Mutating an antibody Fv against a Caloramator DUF3892 protein

The target was a DUF3892 domain-containing protein from Caloramator: MLKIVKVLRDNEGKIISYELNSGEIVSQSEAAQMVKEGKIKGAILGVDEYGHPAIHSVLGSNRFDDVENLPEV

The starting Fv, numbered sequentially along each chain, was: VH: QVQLQESGPGLVAPSQSLSITCTVSGFSLTDFGVNWVRQPPGKGLEWLGMIEWDGSTYYNSALKSRLSISKDNSKSQVFLKMNSLHTDDTARYYCARELNYALDYWGQGTTLTVSS VL: DIVLTQSPASLSASVGETVTITCRASGNLGYAVAWYQQKQGKSPQLLVYSTFYLADGVPSRFSGSGSGTQYSLKINSLQPEDFGSYYCQHLDTTSLTFGGGTKLEIK

The two are predicted to dock like this:
Amino acid sequence: MLKIVKVLRDNEGKIISYELNSGEIVSQSEAAQMVKEGKIKGAILGVDEYGHPAIHSVLGSNRFDDVENLPEV
Amino acid sequence: QVQLQESGPGLVAPSQSLSITCTVSGFSLTDFGVNWVRQPPGKGLEWLGMIEWDGSTYYNSALKSRLSISKDNSKSQVFLKMNSLHTDDTARYYCARELNYALDYWGQGTTLTVSS
Amino acid sequence: DIVLTQSPASLSASVGETVTITCRASGNLGYAVAWYQQKQGKSPQLLVYSTFYLADGVPSRFSGSGSGTQYSLKINSLQPEDFGSYYCQHLDTTSLTFGGGTKLEIK
Repeated sequence: MLKIVKVLRDNEGKIISYELNSGEIVSQSEAAQMVKEGKIKGAILGVDEYGHPAIHSVLGSNRFDDVENLPEV
Repeated sequence: QVQLQESGPGLVAPSQSLSITCTVSGFSLTDFGVNWVRQPPGKGLEWLGMIEWDGSTYYNSALKSRLSISKDNSKSQVFLKMNSLHTDDTARYYCARELNYALDYWGQGTTLTVSS
Repeated sequence: DIVLTQSPASLSASVGETVTITCRASGNLGYAVAWYQQKQGKSPQLLVYSTFYLADGVPSRFSGSGSGTQYSLKINSLQPEDFGSYYCQHLDTTSLTFGGGTKLEIK
């Protein structure tokens, strides 16, 4: 099963892509669609500060680490 | 096409055990979790427990001592066992597929009546 | 354990009206909030997942919103097929919880 293991950020710290445990790097929109389809485990869809689709963790006790805290490439 | 179907005994006596089978098609149990939910007549939904894609199980804390969930991935079946039945367990029992922390497909449910 | 409180418990509205159903949580939730419709005698059907996202095939007159401890389902331009019961739901690491339900009746 695919999981997000690293994030890529731009110079301003905004997440621009994700690395999967397969080694594949996917864009934020590709990752969001994969989460929606159940292809990526351990992530949840939410929104960024601008209201666009983004990958986040659930607040409180959940089964998932916060994706924003994953190591950078 | 995704389908889930529950099969159970219909009527059981108090103090006995329940076994319900959820048969799924259109997806693999190695890819998606399955949840069990019941609904007493005229009442709301009550979560019983779940078995995730990796085989991990979690249960409603109030019912945990009486519940067991297992699966057979090769047969596309999920099993619910509940011991020590009493009349309050009378309800419609559903299985449902988990996706995106929600239940996107539900079976039609099977009715359990606990009566002496 | 998180408790979900739905309001109102019942609601009467006319076709064409806009209604809002609220789900309040005993603690802060993240995005893992879903909404279900259950028509009389039928299985529940998923309407909204991840707070904001419509399930496939759900009409755009339905929308979800919320954050923190308060979440809402909105139905614009109510249709006759929309009456029934509605449930909110949250899933955390080890448990899934439903709200108590809201019965929507047509005037």

All structures and binding outcomes here were computed, not measured, and reflect how a structure prediction model judged the interface.

1. The first variant combined heavy-chain Y101I with light-chain Y49F+L91F. Y101 had rested against target I44, while Y49 only grazed target K36 and L45, and L91 grazed target R63. The calculation favored this variant, and it became the parent. I101 reached target F64 as well as I44, F49 settled against target K36, and F91 met target V58, S61, R63 and F64. Heavy-chain M50 and Y58 also closed in on target R63. Fuller hydrophobic packing around F64 probably helped, though no single mutation could be credited.

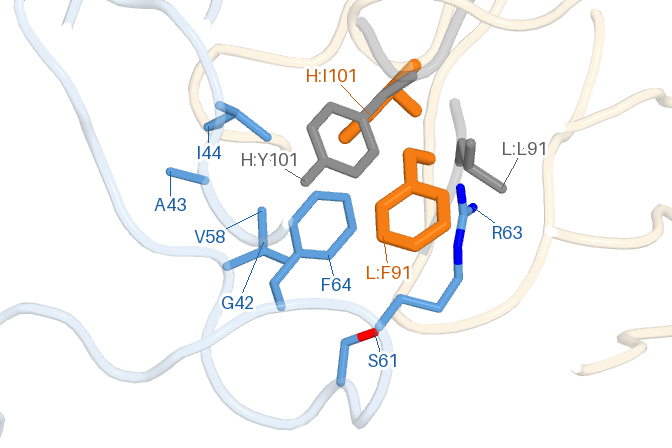
Heavy-chain Y101I and light-chain L91F are shown near target I44, V58, R63 and F64, with old side chains gray, new ones orange and target residues blue. Here and below, any dashes link polar atoms that lie close in one sampled model; the description keeps to bonds found in a majority of the models.

2. Next came heavy-chain E52A+I101F with light-chain T93S. In the parent, E52 formed a salt bridge with target R63, I101 touched target I44 and F64, and T93 lay against target G60 with a backbone hydrogen bond to S61. By the model, this variant was far less likely to bind. It could not be placed reliably on the target, so its contacts were unknown. Removing a charge partner of R63 and crowding the site beside F64 were both plausible causes.

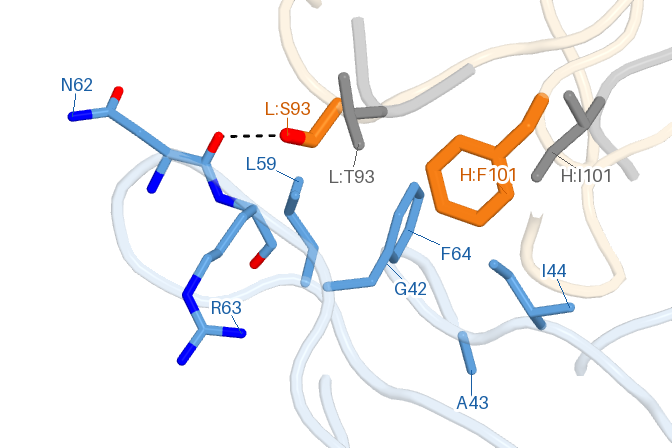
Heavy-chain I101F and light-chain T93S are shown with target I44, N62, R63 and F64.

3. Light-chain F52Y+Y53F exchanged two neighboring aromatics. F52 had touched target V47, and Y53 had lain on target L45 while hydrogen bonding to the backbone of G46. The result was expected to be a stronger binder and became the parent. Y52 stayed on V47, while F53 gave up the hydrogen bond and spread across target L45, G46, V47 and P53. Heavy-chain N100 also gained a hydrogen bond to the target L45 backbone. Broad nonpolar contact may have suited this patch better than the lost polar bond.

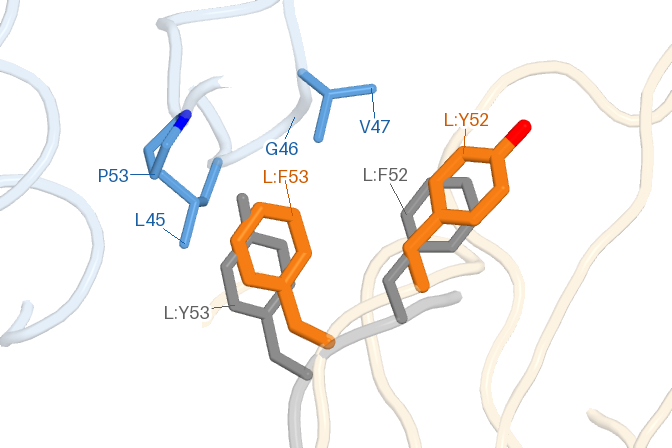
Light-chain F52Y+Y53F is shown beside target L45, G46, V47 and P53.

4. Heavy-chain E98D was joined by light-chain F91S+T93I. E98 had paired with target R63, F91 had covered target V58, S61 and F64, and T93 had engaged target G60 and S61. The calculation strongly disfavored the combination. Neither D98 nor S91 kept a stable contact, and I93 leaned on target L59. Losing a salt bridge and a large ring together probably cost more than the new contacts returned.

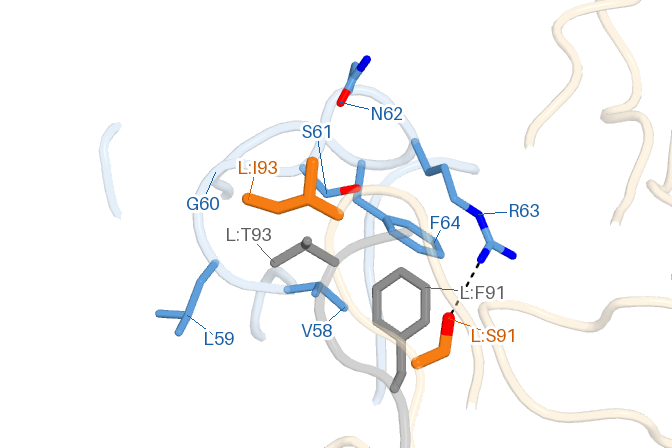
Light-chain F91S+T93I is shown along the target loop from V58 to F64.

5. This variant carried heavy-chain E52D+S56G and light-chain T93R. E52 had both packed against and paired with target R63, S56 had no lasting target contact, and T93 sat at target G60 and S61. Predicted binding was about the same, so the parent was retained. D52 preserved the salt bridge, G56 remained uninvolved, and R93 kept the threonine's contacts. A backbone hydrogen bond can survive a change of side chain, which may explain the tolerance for arginine.

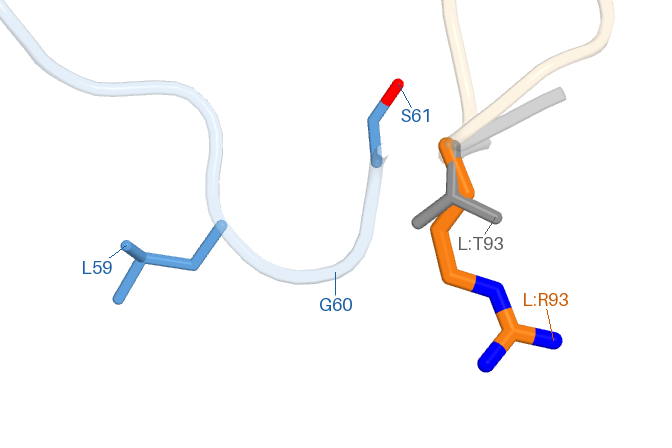
Light-chain T93R is shown next to target L59, G60 and S61.

6. Heavy-chain M50W and light-chain F49W introduced two tryptophans. M50 had rested on target R63, and F49, a framework residue, on target L45. A much weaker binder was expected. W49 touched target K36 and L45, but W50 found no stable contact, and heavy-chain E52 lost its salt bridge to R63. The bulk of W50 may have disrupted the side chains gathered around that arginine.

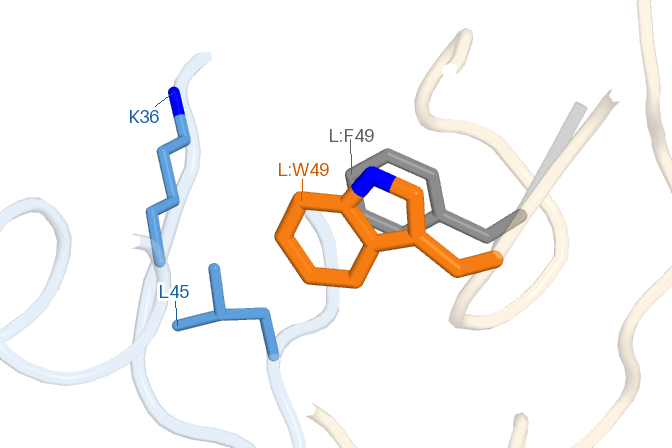
Light-chain F49W is shown with target K36 and L45.

7. Heavy-chain D31I+F32L was tested with light-chain S50N. D31 had touched target M1 and made a backbone hydrogen bond to K41, F32 had skimmed target E37, G38 and K41, and S50 had hydrogen bonded to the target L45 backbone. The model rated binding far less likely. No dependable arrangement of the complex emerged, leaving the cause open. Losing an acid near K41, or lengthening a small residue close to the target backbone, could have contributed.

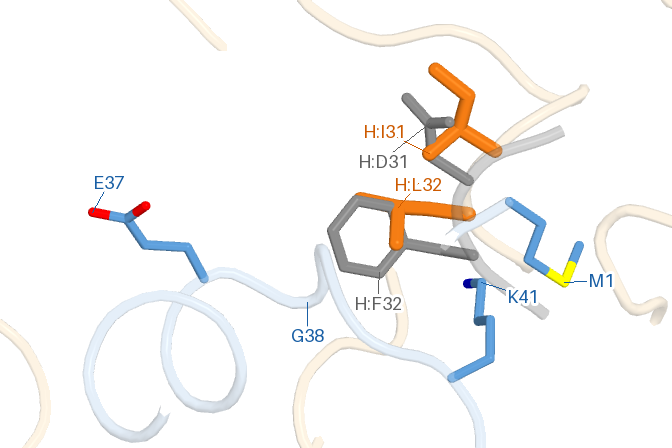
Heavy-chain D31I+F32L is shown near target M1, E37, G38 and K41.

8. Heavy-chain E52D and light-chain T93R returned without heavy-chain S56G. As before, E52 had engaged target R63, and T93 target G60 and S61. The calculation had no clear preference, and the parent stayed. D52 held the salt bridge without the glutamate's packing, while R93 held the bond to S61 without touching G60. Comparison with variant 5 suggested that S56G mattered little in this setting.

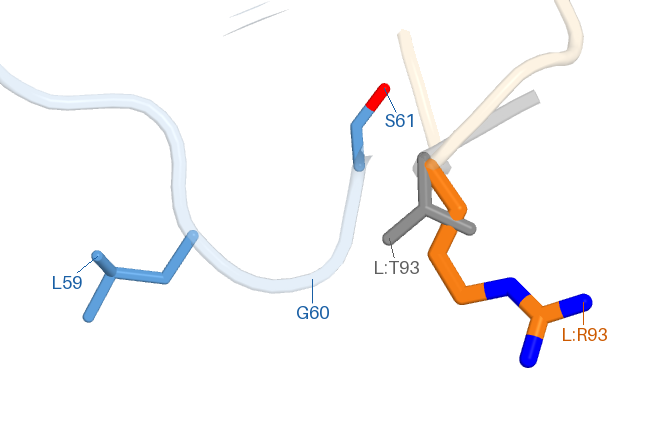
Target L59, G60 and S61 are drawn around light-chain T93R.

9. Heavy-chain W53N accompanied light-chain F91L+T93G. W53 had lain across target M1 and K41, F91 against target V58, S61 and F64, and T93 against target G60 and S61. This variant was disfavored by the calculation. The antibody shifted on the target, with N53 only brushing K41, L91 contacting target R63, and G93 holding nothing steadily. All three side chains had shrunk, so reduced packing on both chains probably let the complex slip.

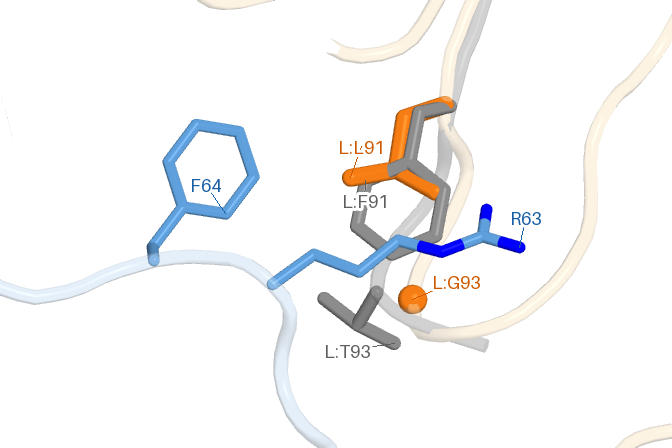
Light-chain F91L+T93G is shown near target R63 and F64, with the parent superimposed on the variant's pose.

10. Heavy-chain L99F was paired with light-chain Y52T+F53W. L99 had touched target E37, Y52 target V47, and F53 target L45, G46, V47 and P53. The variant was expected to bind much more weakly. F99 moved to target K36, T52 scarcely reached V47, and W53 covered the same residues as the phenylalanine. Light-chain F91 also lost target F64. The larger rings apparently did not compensate for thinner packing at V47 and F64.

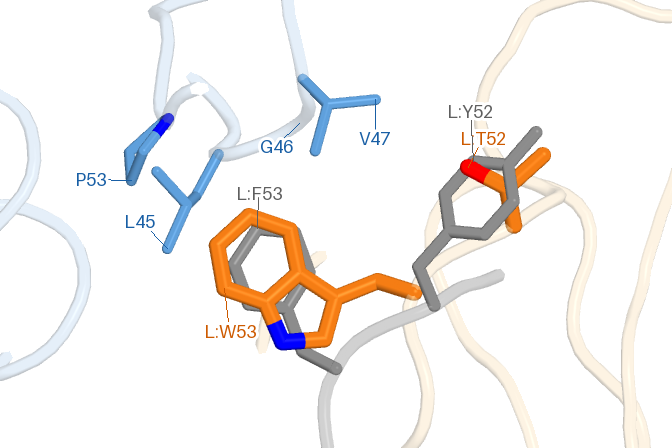
Light-chain Y52T+F53W is shown against target L45, G46, V47 and P53.

11. Light-chain Y52F+F91K altered the ring on target V47 and the ring on target V58, S61 and F64. Binding became far less likely, by the model. The complex was too uncertain to assign contacts. Since F52 had been present in earlier parents, suspicion fell mainly on K91, which would put a charge beside nonpolar V58 and F64.

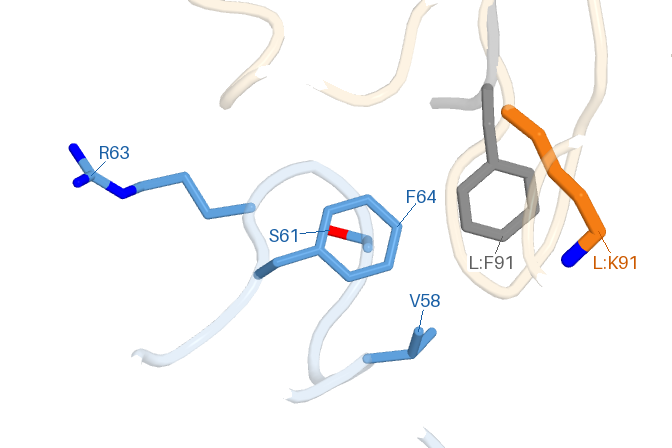
Light-chain F91K is shown with target V58, S61, R63 and F64.

12. Heavy-chain W53S+I101Y came with light-chain A32G. W53 had covered target M1 and K41, I101 had met target I44 and F64, and A32 had just reached I44. The calculation heavily disfavored this set. It gave no trustworthy placement from which to read contacts. Y101 had been accommodated in the starting design, so loss of the tryptophan's broad surface was a reasonable but unproven explanation.

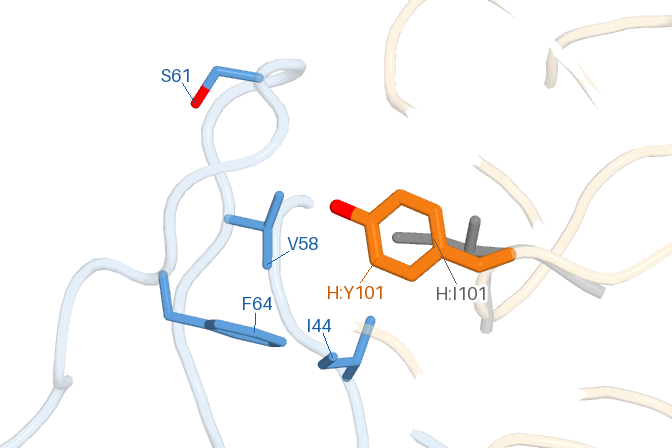
Heavy-chain I101Y is shown among target I44, V58, S61 and F64.

13. Heavy-chain S56G was combined with light-chain T51I+T93R. Neither S56 nor T51 had a persistent target contact, while T93 engaged target G60 and S61. The model found this variant more likely to bind, and it became the parent. G56 and I51 made no stable contact either, and R93 kept only the backbone bond to S61, so the contacts did not explain the gain. Unlike variant 5, it carried light-chain I51 and retained heavy-chain E52, and either might have mattered.

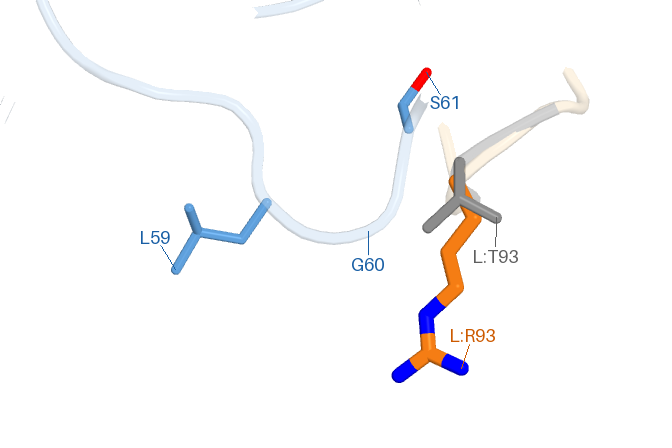
Light-chain T93R is shown beside target loop residues L59, G60 and S61.

14. Heavy-chain W53L and light-chain Y52W changed the residue lying on target M1 and K41 and the one lying on target V47, respectively. The pair was expected to give a much weaker binder. L53 retained M1 but not K41, and although W52 still met V47, light-chain Y31 no longer packed there. Leucine may have been too small to span its site, and tryptophan large enough to displace a neighbor.

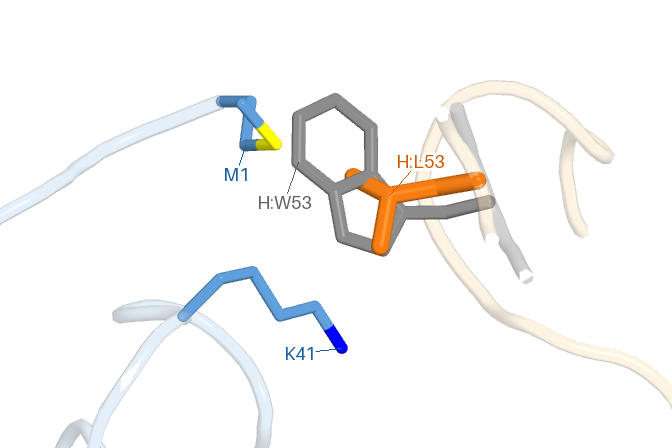
Heavy-chain W53L is shown with target M1 and K41.

15. The next variant was heavy-chain F32R+E98D+L99I. F32 had lightly touched target E37 and K41, E98 had paired with target R63, and L99 had rested on E37. By the model, it was less likely to bind. R32 hydrogen bonded to the E37 backbone but brought its positive charge close to K41. D98 kept the salt bridge this time, and I99 moved to target G38. Heavy-chain N100 lost its bonds to the target K36 and L45 backbones, and heavy-chain I101 left target I44. Charge repulsion and a disturbed CDR-H3 loop were both likely contributors.

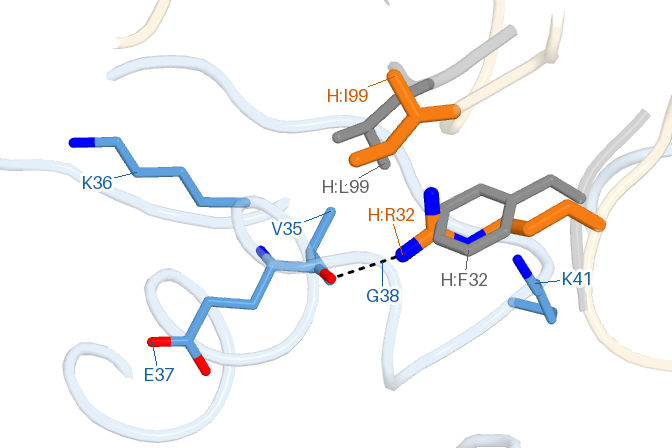
Heavy-chain F32R+L99I is shown near target K36, E37, G38 and K41.

16. Heavy-chain F32Y+E52D revisited the ring that skimmed target E37 and K41 and the acid that engaged target R63. The variant was about as likely to bind as the parent, by the model, and was not carried forward. Y32 hydrogen bonded to the E37 backbone without adding a charge, while D52 again kept the salt bridge but lost packing. These changes may have offset each other, or each may have mattered little.

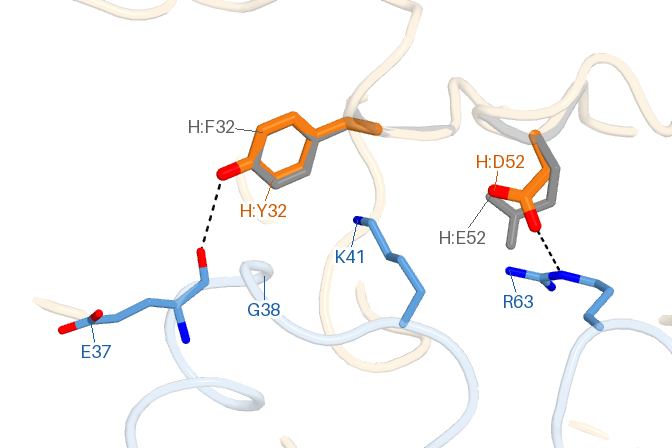
Heavy-chain F32Y+E52D is shown with target E37, G38, K41 and R63.

17. Heavy-chain E98L+N100D changed two CDR-H3 residues. E98 had formed a salt bridge with target R63, and N100 had hydrogen bonded to the backbone of target V35, K36 and L45. The calculation strongly disfavored the variant. No reliable complex was predicted, but chemistry suggested two reasons: leucine cannot pair with arginine, and aspartate's side chain cannot donate hydrogen bonds to backbone carbonyls as asparagine's can.

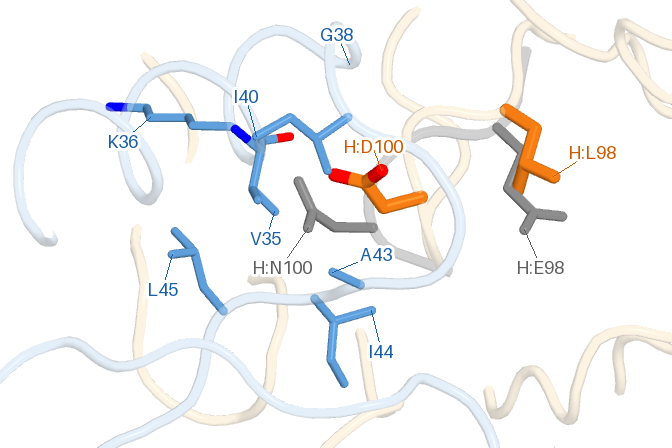
Heavy-chain E98L+N100D is shown with target V35, K36, I44 and L45.

The best design overall was variant 13: VH: QVQLQESGPGLVAPSQSLSITCTVSGFSLTDFGVNWVRQPPGKGLEWLGMIEWDGGTYYNSALKSRLSISKDNSKSQVFLKMNSLHTDDTARYYCARELNIALDYWGQGTTLTVSS VL: DIVLTQSPASLSASVGETVTITCRASGNLGYAVAWYQQKQGKSPQLLVFSIYFLADGVPSRFSGSGSGTQYSLKINSLQPEDFGSYYCQHFDRTSLTFGGGTKLEIK

It carried heavy-chain S56G+Y101I and light-chain Y49F+T51I+F52Y+Y53F+L91F+T93R, accumulated from variants 1, 3 and 13. Its interface was predicted with confidence, and it was expected to be a much stronger binder than the starting Fv.

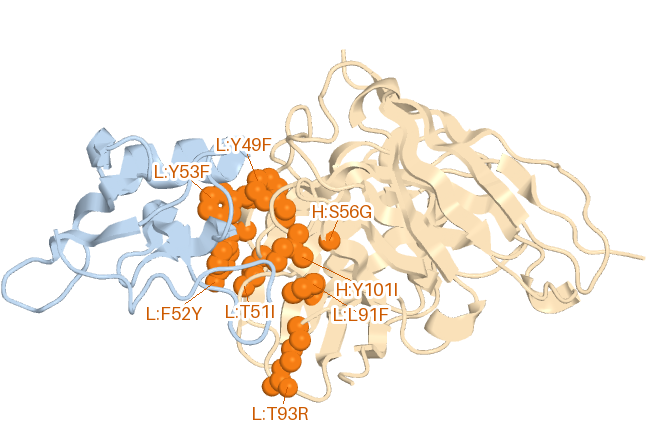
The whole final complex is shown with the target pale blue, the binder pale orange and the side chains that differ from the start as orange spheres.

Against this target, the predictions favored well-fitted hydrophobic side chains at three patches. Heavy-chain I101 and light-chain F91 covered target I44, V58 and F64. Light-chain aromatics Y31, F49, Y52 and F53 lined the target strand from I44 to V47, and heavy-chain W53 spanned target M1 and K41.

The favored designs also offered target R63 two acids, heavy-chain E52 and E98, with packing from heavy-chain M50 and Y58. Aspartate was tolerated in place of E52. Small, neutral polar residues, heavy-chain N100 and light-chain S50, hydrogen bonded to the target backbone. Further backbone bonds joined heavy-chain D31 to target K41 and light-chain position 93, as threonine or arginine, to target S61.

Because mutations always came in groups, the warnings remain inferences. The predictions argued against removing either acid at target R63, shrinking heavy-chain W53, or making light-chain F91 small or charged. They also discouraged tryptophan at heavy-chain position 50, threonine or tryptophan at light-chain position 52, a positive charge beside target K41, and loss of the hydrogen bond donor at heavy-chain N100.